Q: What is the target?

A: It is an antibiotic biosynthesis monooxygenase from Haloarculaceae, possibly just one domain of it. The binder is a nanobody of 121 residues.

Q: These are the starting sequences, each numbered sequentially rather than by an antibody scheme.

Target: MYLVTFEFVQERVDDEWRALNDRVQEAAESNPAYAGRDVWHRGDRTLVAYRWETAEGLQRFREHPVHREAKARYEEWYGGFEVTIAEVLTEYGDGGLDGEE

Nanobody: QVQLVESGGGLVQPGGSLRLSCAASGISIRIQNMGWYRQAPGKQRELVARSSSEGRIKYADSVKGRFTISRDNDKSTVYLQMNSLKPEDTAVYYCNIIYVRRGGEWREESWGQGTQVTVSS

Co-folded model of the target and the binder:
């Protein structure tokens, strides 16, 4: 399991960004190693947390033409970013995030 | 619904000053990234100044030292003080807000109607 975080400041949100973002998400979801994402906002910061089951699947996503396009064009929309790629050693919880009540 | 209304544009002589205002309704600007853009005839819309709620400010090189962006969160208003105006500053000035709508996952942007600034030759 790999955890990838993409933190950024977004300065433009036009139709071209939305279309590209949708294509990136479709490329991620069609990848067999994709294990989901979460999107968080705090102030002007956005953090996206992706989970990938395998390093090989993550590498295929990173090499995908749509991802390369998004990386090449990021300055059109973002005022800064930071990426962290980590291998998950362990996960644990009390189940309260999955529970109803 | 988020709405932005610009005001304070007009005709001014070179070297003069104007203060633009952008009043936001339907949202608190306290945590929002807001900016001023301008568009001259036949040209693309360009960034003039941008202010985040966390104090990060950006200016276009062409306006540094002459223009100042500020905000009043209690009045839901962002300002652009324009000093030492030049004919090259003639454009329609637009206010922009980047926000997350209620129930939305991603950020969106909204624009005001624009206000004309004309610097006479």
């Amino acid at each position: 399991m790999y955890l990838v975080t993409f933190e950024f400041v977004q300065e433009r949100v036009d139709d071209e960004w939305r279309a590209l973002n949708d294509r990136v998400q479709e490329a991620a979801e069609s990848n067999p190693a994709y294990a989901g994402r979460d999107v968080w906002h705090r102030g002007d910061r956005t953090l996206v947390a992706y989970r990938w089951e395998t390093a090989e699947g993550l590498q295929r996503f990173r090499e995908h033409p749509v991802h390369r396009e998004a990386k090449a064009r990021y300055e059109e929309w973002y005022g800064g970013f930071e990426v962290t790629i980590a291998e998950v050693l362990t996960e644990y919880g009390d189940g309260g995030l999955d529970g109803e009540e | 619904q988020v709405q932005l209304v610009e005001s304070g544009g007009g005709l001014v002589q070179p070297g003069g000053s104007l203060r633009l205002s952008c009043a936001a309704s339907g949202i608190s600007i306290r945590i929002q990234n807001m900016g001023w853009y301008r568009q001259a005839p036949g040209k693309q819309r360009e960034l003039v100044a941008r202010s985040s709620s966390e104090g990060r400010i950006k200016y276009a090189d062409s306006v540094k030292g002459r223009f100042t962006i500020s905000r009043d969160n209690d009045k839901s208003t962002v300002y652009l003080q324009m000093n030492s105006l030049k004919p090259e500053d003639t454009a329609v000035y637009y206010c922009n807000i980047i926000y997350v709508r209620r129930g939305g996952e991603w950020r969106e942007e909204s624009w005001g109607q624009g206000t004309q600034v004309t610097v006479s030759s």

Where is the site?

A: It covers the target's strand and loop residues from Phe8 to Asp14 and much of Arg37 to Val48, with Gly79, Gly80 and the helical Trp17 and Asn21. All structures and outcomes here are computed, and none has been checked by experiment.

Q: Each variant mutates the incumbent, the best nanobody so far. What does Glu108 to Asp, in CDR3, do?

A: It comes out level in the prediction and is not kept. Glu108 only grazes the target's Val13 and Arg18. The shorter Asp forms a salt bridge with Arg18, but that brings no evident advantage.

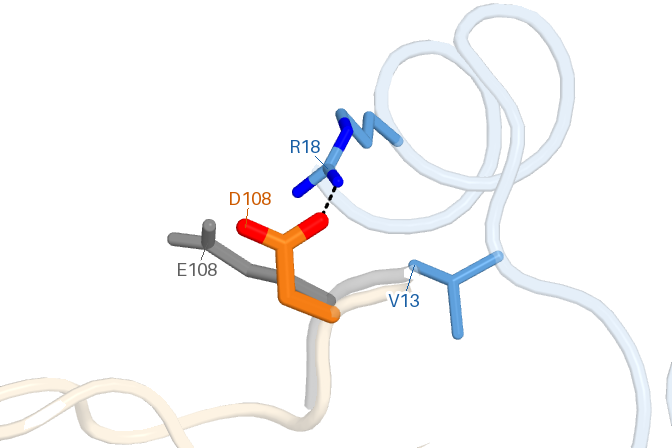
Glu108 to Asp beside the target's Val13 and Arg18, with the old side chain gray, the new one orange and target residues blue. Dashes in these pictures mark polar contacts in a single prediction; the text counts only contacts that most of the models share.

Q: What about Trp106 to Gln with Glu109 to His, both in CDR3?

A: This variant comes out far behind in the prediction, with no reliable binding arrangement. In the incumbent, Trp106 lies against the target's Trp17, Asn21, Arg37, Val39 and Val48, a partly hydrophobic surface suited to a broad ring. Glu109 makes a salt bridge with the target's Arg12, touches Val13 and hydrogen bonds to its backbone. Losing either the ring or the charge could be responsible.

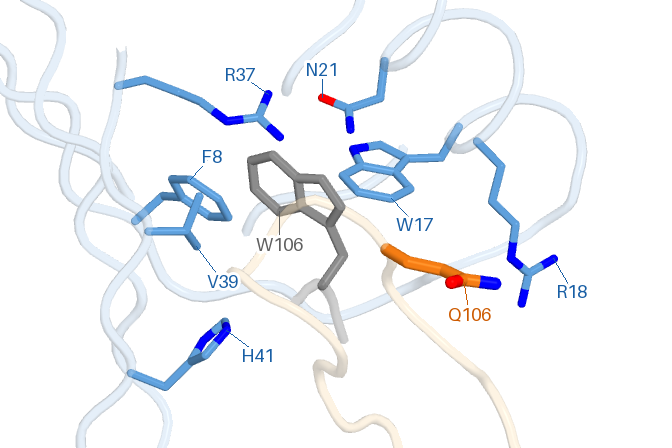
Trp106 to Gln, overlaid on the earlier design's pose, near the target's Trp17, Asn21, Arg37 and Val39.

Q: And Ser52 to Gln in CDR2, with Glu105 to Asp in CDR3?

A: The prediction puts the pair behind. Gln52 still touches the target's Asp44 but lacks serine's hydrogen bond to it. Asp105 keeps the salt bridge to the target's Arg37 and the backbone hydrogen bond to His41, but no longer reaches Val39. The binder's Ile98 also loses the target's Val13. The two mutations' effects cannot be separated.

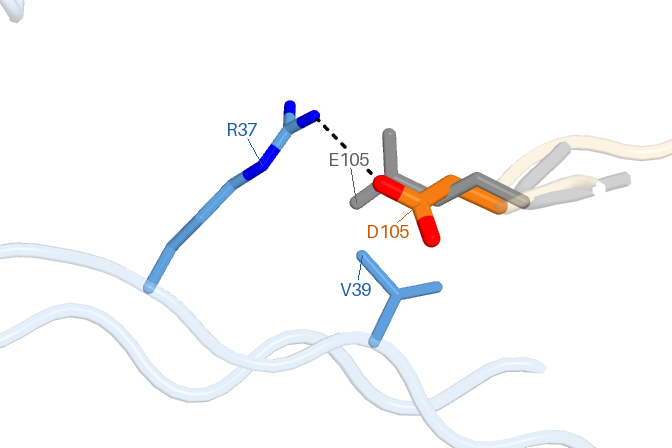
Glu105 to Asp with the target's Arg37 and Val39.

Q: How does Glu54 to Arg, in CDR2, fare?

A: It comes out behind in the prediction. Glu54 sits near a like charge, the target's Asp44, but Arg54 ends up near another, the target's Arg42. The binder's Arg56 also loses its salt bridge with Asp44. Reversing the charge seems only to relocate the repulsion.

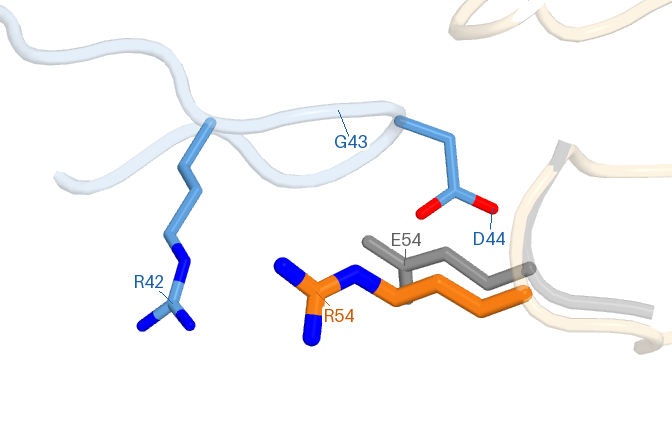
Glu54 to Arg near the target's Arg42, Gly43 and Asp44.

Q: Suppose Ser52 goes to Leu and Glu109 to Met?

A: That variant falls behind in the prediction. Both new side chains keep a contact, Leu52 with the target's Asp44 and Met109 with its Val13, but neither preserves the old polar bonds. The binder's Tyr37, Arg56 and Ile98 also lose their links to the target's Arg12, Asp44 and Val13, respectively. Nonpolar contact appears a poor substitute here.

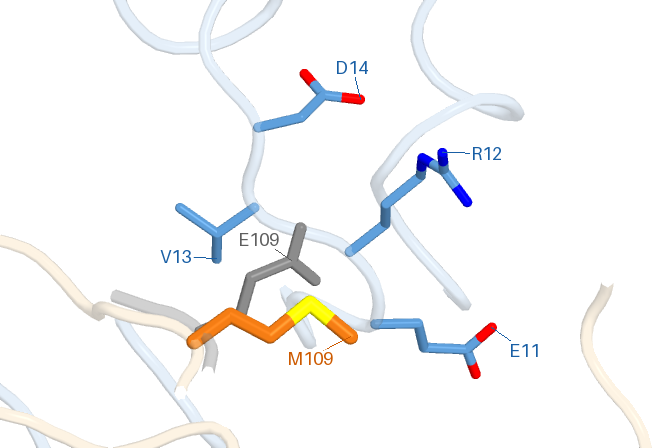
Glu109 to Met beside the target's Glu11, Arg12, Val13 and Asp14.

Q: What happens with Asn96 to Arg, in CDR3, and Glu109 to Trp?

A: In the prediction they come out far behind, and no dependable complex emerges. Asn96 only brushes the target's Glu11. Arginine could in principle pair with that acid, but it needs much more room, while tryptophan removes the charge facing the target's Arg12. Either might disrupt the fit.

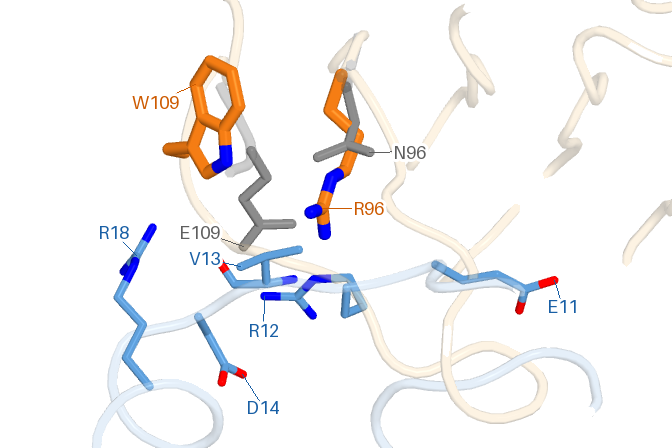
Asn96 to Arg and Glu109 to Trp, overlaid on the earlier design's pose, near the target's Glu11, Arg12 and Val13.

Q: And Ile31 to Met, in CDR1?

A: The prediction has it about even, so the incumbent stays. Both hydrophobic side chains make only glancing contact with the target's Gly43 and Asp44.

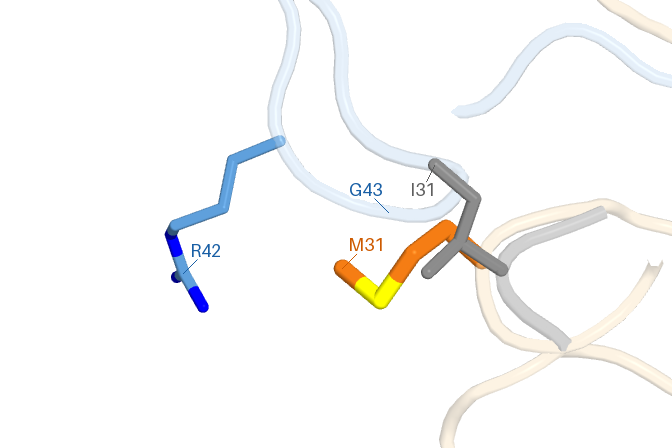
Ile31 to Met near the target's Arg42 and Gly43.

Q: What does Arg107 to Phe, in CDR3, do?

A: It comes out far behind in the prediction. Arg107 rests against the target's His41 and Asp44, and hydrogen bonds to Thr46 and the backbones of Gly43 and Arg45. Phenylalanine touches the target's Gln10 and His41, but its ring cannot supply those bonds. The binder's Arg50 also loses its hydrogen bond to the target's Glu11 backbone, and Arg56 its bridge to Asp44. This spot seems to need a long hydrogen bond donor.

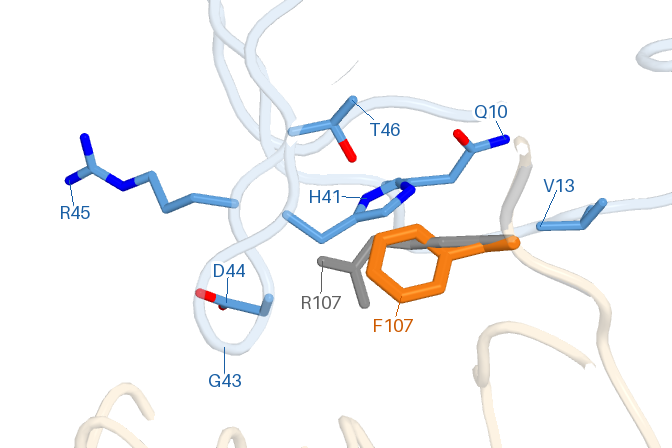
Arg107 to Phe among the target's Gln10, His41, Gly43, Asp44, Arg45 and Thr46.

Q: How about Arg56 to Lys, in CDR2, with Arg107 to Trp?

A: Far behind is where the prediction places this variant, whose position on the target is uncertain. Lysine keeps the charge with which Arg56 pairs with the target's Asp44, near the like-charged Arg45. Tryptophan cannot reproduce the bonding of Arg107, which makes it the likelier cause given the phenylalanine result, though Lys56 may contribute.

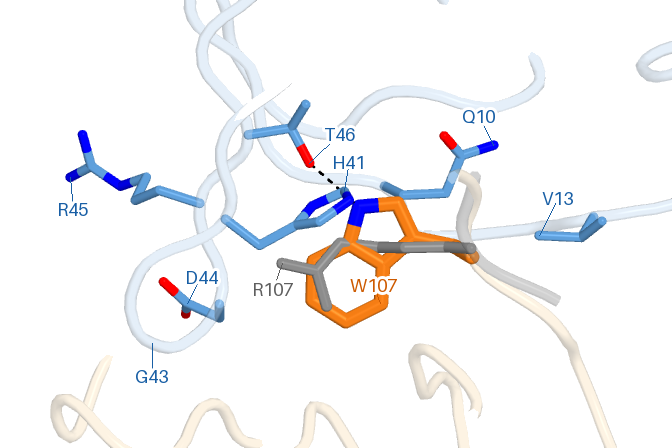
Arg107 to Trp with the target's His41, Gly43, Asp44, Arg45 and Thr46.

Q: And Ser52 to Met with Lys58 to Tyr, both in CDR2?

A: They come out behind in the prediction. Met52 touches the target's Asp44 without hydrogen bonding, and Tyr58 gives up lysine's salt bridge to the target's Glu11 without finding a stable partner. The binder's Ser53 gains hydrogen bonds to Asp44, but Arg56 loses its bridge there and Ile98 leaves the target's Val13. The losses apparently outweigh the gain.

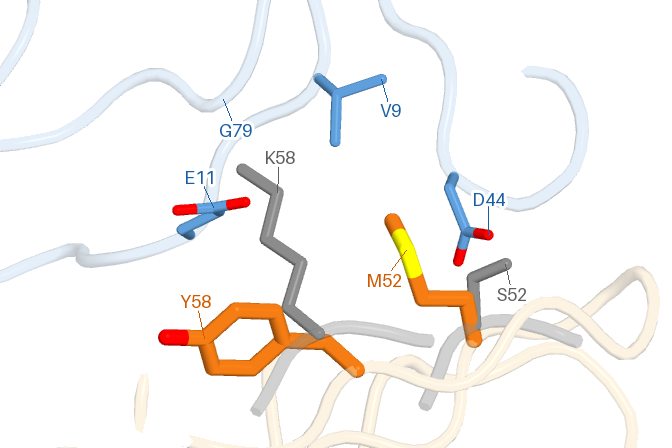
Ser52 to Met and Lys58 to Tyr with the target's Val9, Glu11, Asp44 and Gly79.

Q: What about Arg107 to Thr?

A: This one trails the incumbent in the prediction, though by less than the aromatic variants. Threonine hydrogen bonds to the target's Gln10 but loses arginine's contacts from His41 to Thr46, and the binder's Ile98 loses the target's Val13. A small polar residue may be easier to accommodate than a ring, yet lack the reach.

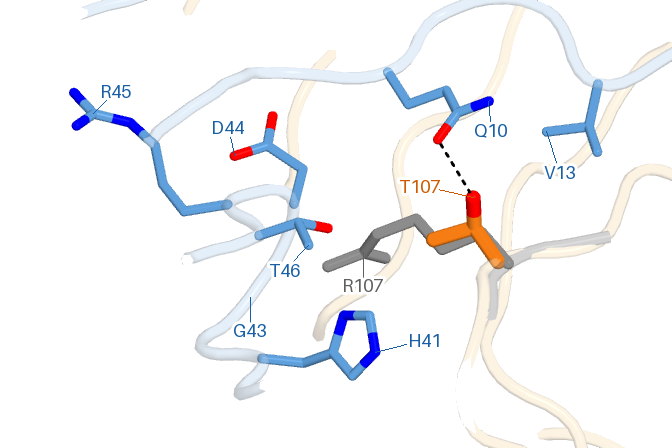
Arg107 to Thr near the target's Gln10, His41, Asp44 and Thr46.

Q: How does Ile98 to Val, in CDR3, compare?

A: It comes out ahead in the prediction and becomes the incumbent. Valine, one carbon smaller, touches the target's Glu11 and Val13 just as isoleucine does, so those contacts do not explain the gain. The binder's Ser53 adds a backbone hydrogen bond to the target's Asp44, perhaps because the nanobody settles a little differently.

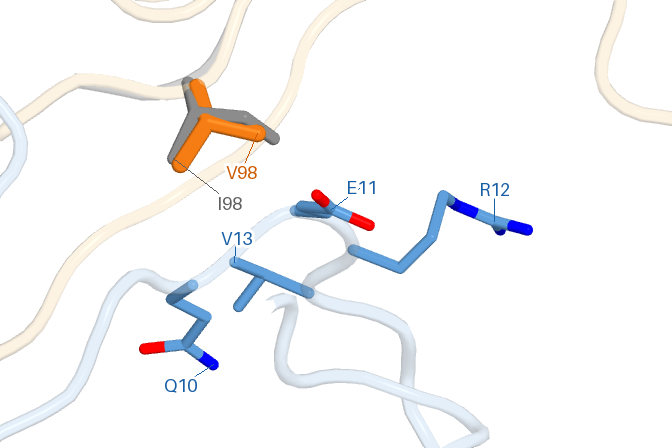
Ile98 to Val against the target's Gln10, Glu11, Arg12 and Val13.

Q: With Val98 in place, what does Glu109 to Phe do?

A: The prediction leaves it far behind, without a trustworthy placement on the target. Phenylalanine can neither pair with the target's Arg12 nor hydrogen bond to the Val13 backbone. As a lone mutation, it suggests that Glu109 matters in its own right, though the ring's bulk may add to the cost.

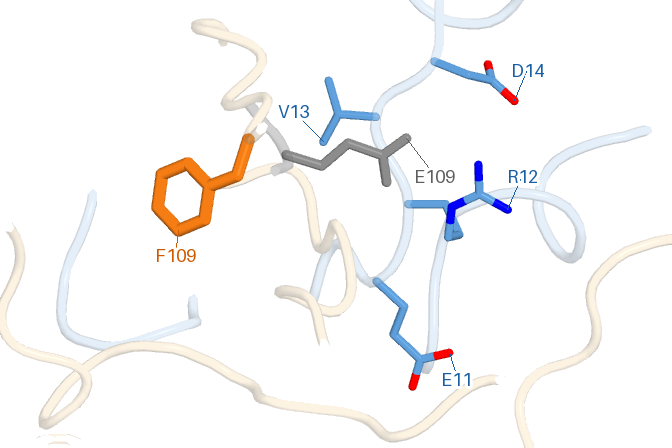
Glu109 to Phe, overlaid on the earlier design's pose, beside the target's Glu11, Arg12, Val13 and Asp14.

Q: And Ile31 to Ser with Ser52 to Gly?

A: Together they come out ahead in the prediction, and both join Val98 in the incumbent. Where isoleucine only skims the target, Ser31 rests against its Gly43 and forms a backbone-to-backbone hydrogen bond with Asp44. Ser52 has only a faint contact with Asp44 by this stage, as does glycine. The binder's Ser53 now lies against Asp44 and bonds to its backbone, while Glu54 is no longer close to that like charge. Smaller residues may let the target's loop nestle closer, but neither mutation can be credited alone.

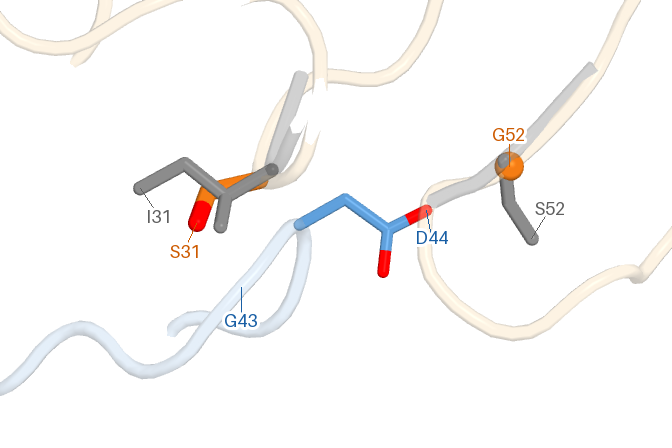
Ile31 to Ser and Ser52 to Gly beside the target's Gly43 and Asp44.

Q: What about Arg50 to His, in CDR2, with Glu105 to Asn?

A: That pair comes out far behind in the prediction. His50 still touches and hydrogen bonds to the target's Glu11, though no longer through that residue's backbone. Neutral Asn105 keeps the backbone bond to the target's His41 but loses the Arg37 salt bridge and the Val39 contact. The binder's Asn33 shifts from the target's Asp44 to the Gln10 backbone, and Ser53 loses a bond to Asp44. The missing salt bridge is plausibly part of the cause.

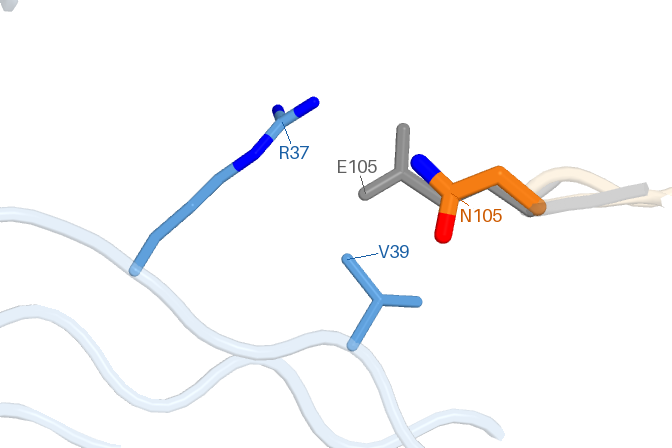
Glu105 to Asn with the target's Arg37 and Val39.

Q: And Ser53 to Thr, in CDR2?

A: It comes out roughly level in the prediction and is not adopted. Threonine retains the hydroxyl and hydrogen bonding to the target's Asp44. It loses the bond to that residue's backbone but adds contact with Gly43, apparently an even trade.

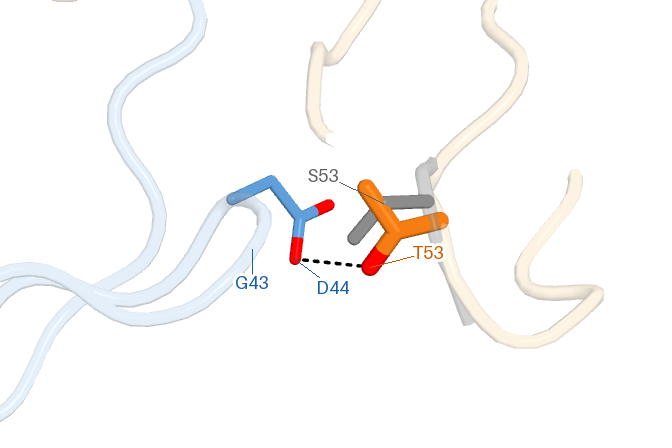
Ser53 to Thr beside the target's Gly43 and Asp44.

Q: What does Asn33 to Tyr, in CDR1, do with Glu109 to Asp?

A: The variant lands behind in the prediction. Tyr33 touches the target's Val9, Glu11 and Asp44, but hydrogen bonds to Glu11 where asparagine bonds to Asp44. Asp109 still touches the target's Val13, but loses the bond to its backbone and pairs with Arg18 instead of Arg12. The binder's Arg50 trades its Glu11 backbone bond for a salt bridge, Tyr37 leaves Arg12, and Ser53 loses the Asp44 backbone. New contacts from the binder's Val98 to Arg12 and Trp106 to the target's Gln25 do not seem to compensate.

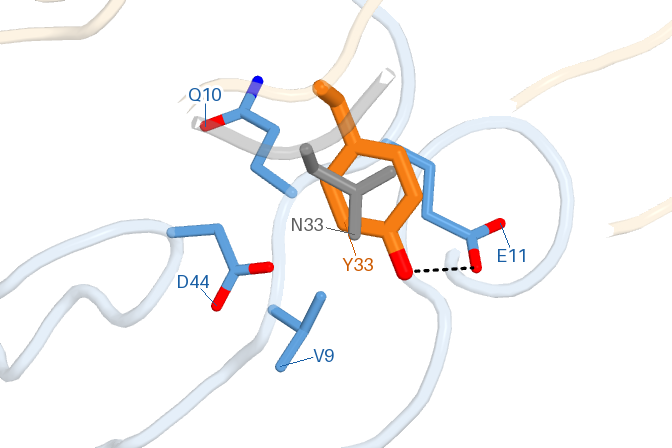
Asn33 to Tyr with the target's Val9, Gln10, Glu11 and Asp44.

Q: Which design is best overall?

A: The one carrying Ile31 to Ser, Ser52 to Gly and Ile98 to Val. It comes out far ahead of the start in the prediction, with a confidently modelled interface.

Its sequence is: QVQLVESGGGLVQPGGSLRLSCAASGISIRSQNMGWYRQAPGKQRELVARSGSEGRIKYADSVKGRFTISRDNDKSTVYLQMNSLKPEDTAVYYCNIVYVRRGGEWREESWGQGTQVTVSS

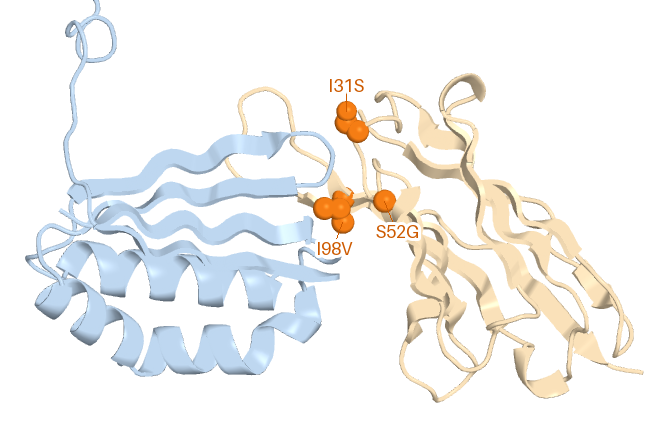
The final complex, with the target pale blue, the binder pale orange and the side chains that differ from the start as orange spheres.

Q: What does this target want from a binder?

A: The predictions favor a CDR3 with Arg107 bonding into the target's Gly43 to Thr46 stretch and Glu109 pairing with its Arg12, while the compact Val98 meets its Glu11 and Val13. They also favor keeping the binder's Trp106 over the surface around the target's Trp17 and Val39, Glu105 opposite Arg37, and Arg50 and Lys58 at Glu11, although these positions change only in paired mutations. Around the target's Gly43 and Asp44, they favor small binder residues: Ser31, Gly52, Asn33, and Ser or Thr at 53.

The predictions disfavor aromatic rings at binder positions 107 and 109, threonine at 107 and arginine at 54. Every variant with a larger residue at 52, or a shorter acid at 105 or 109, also falls behind, though always with a second mutation present.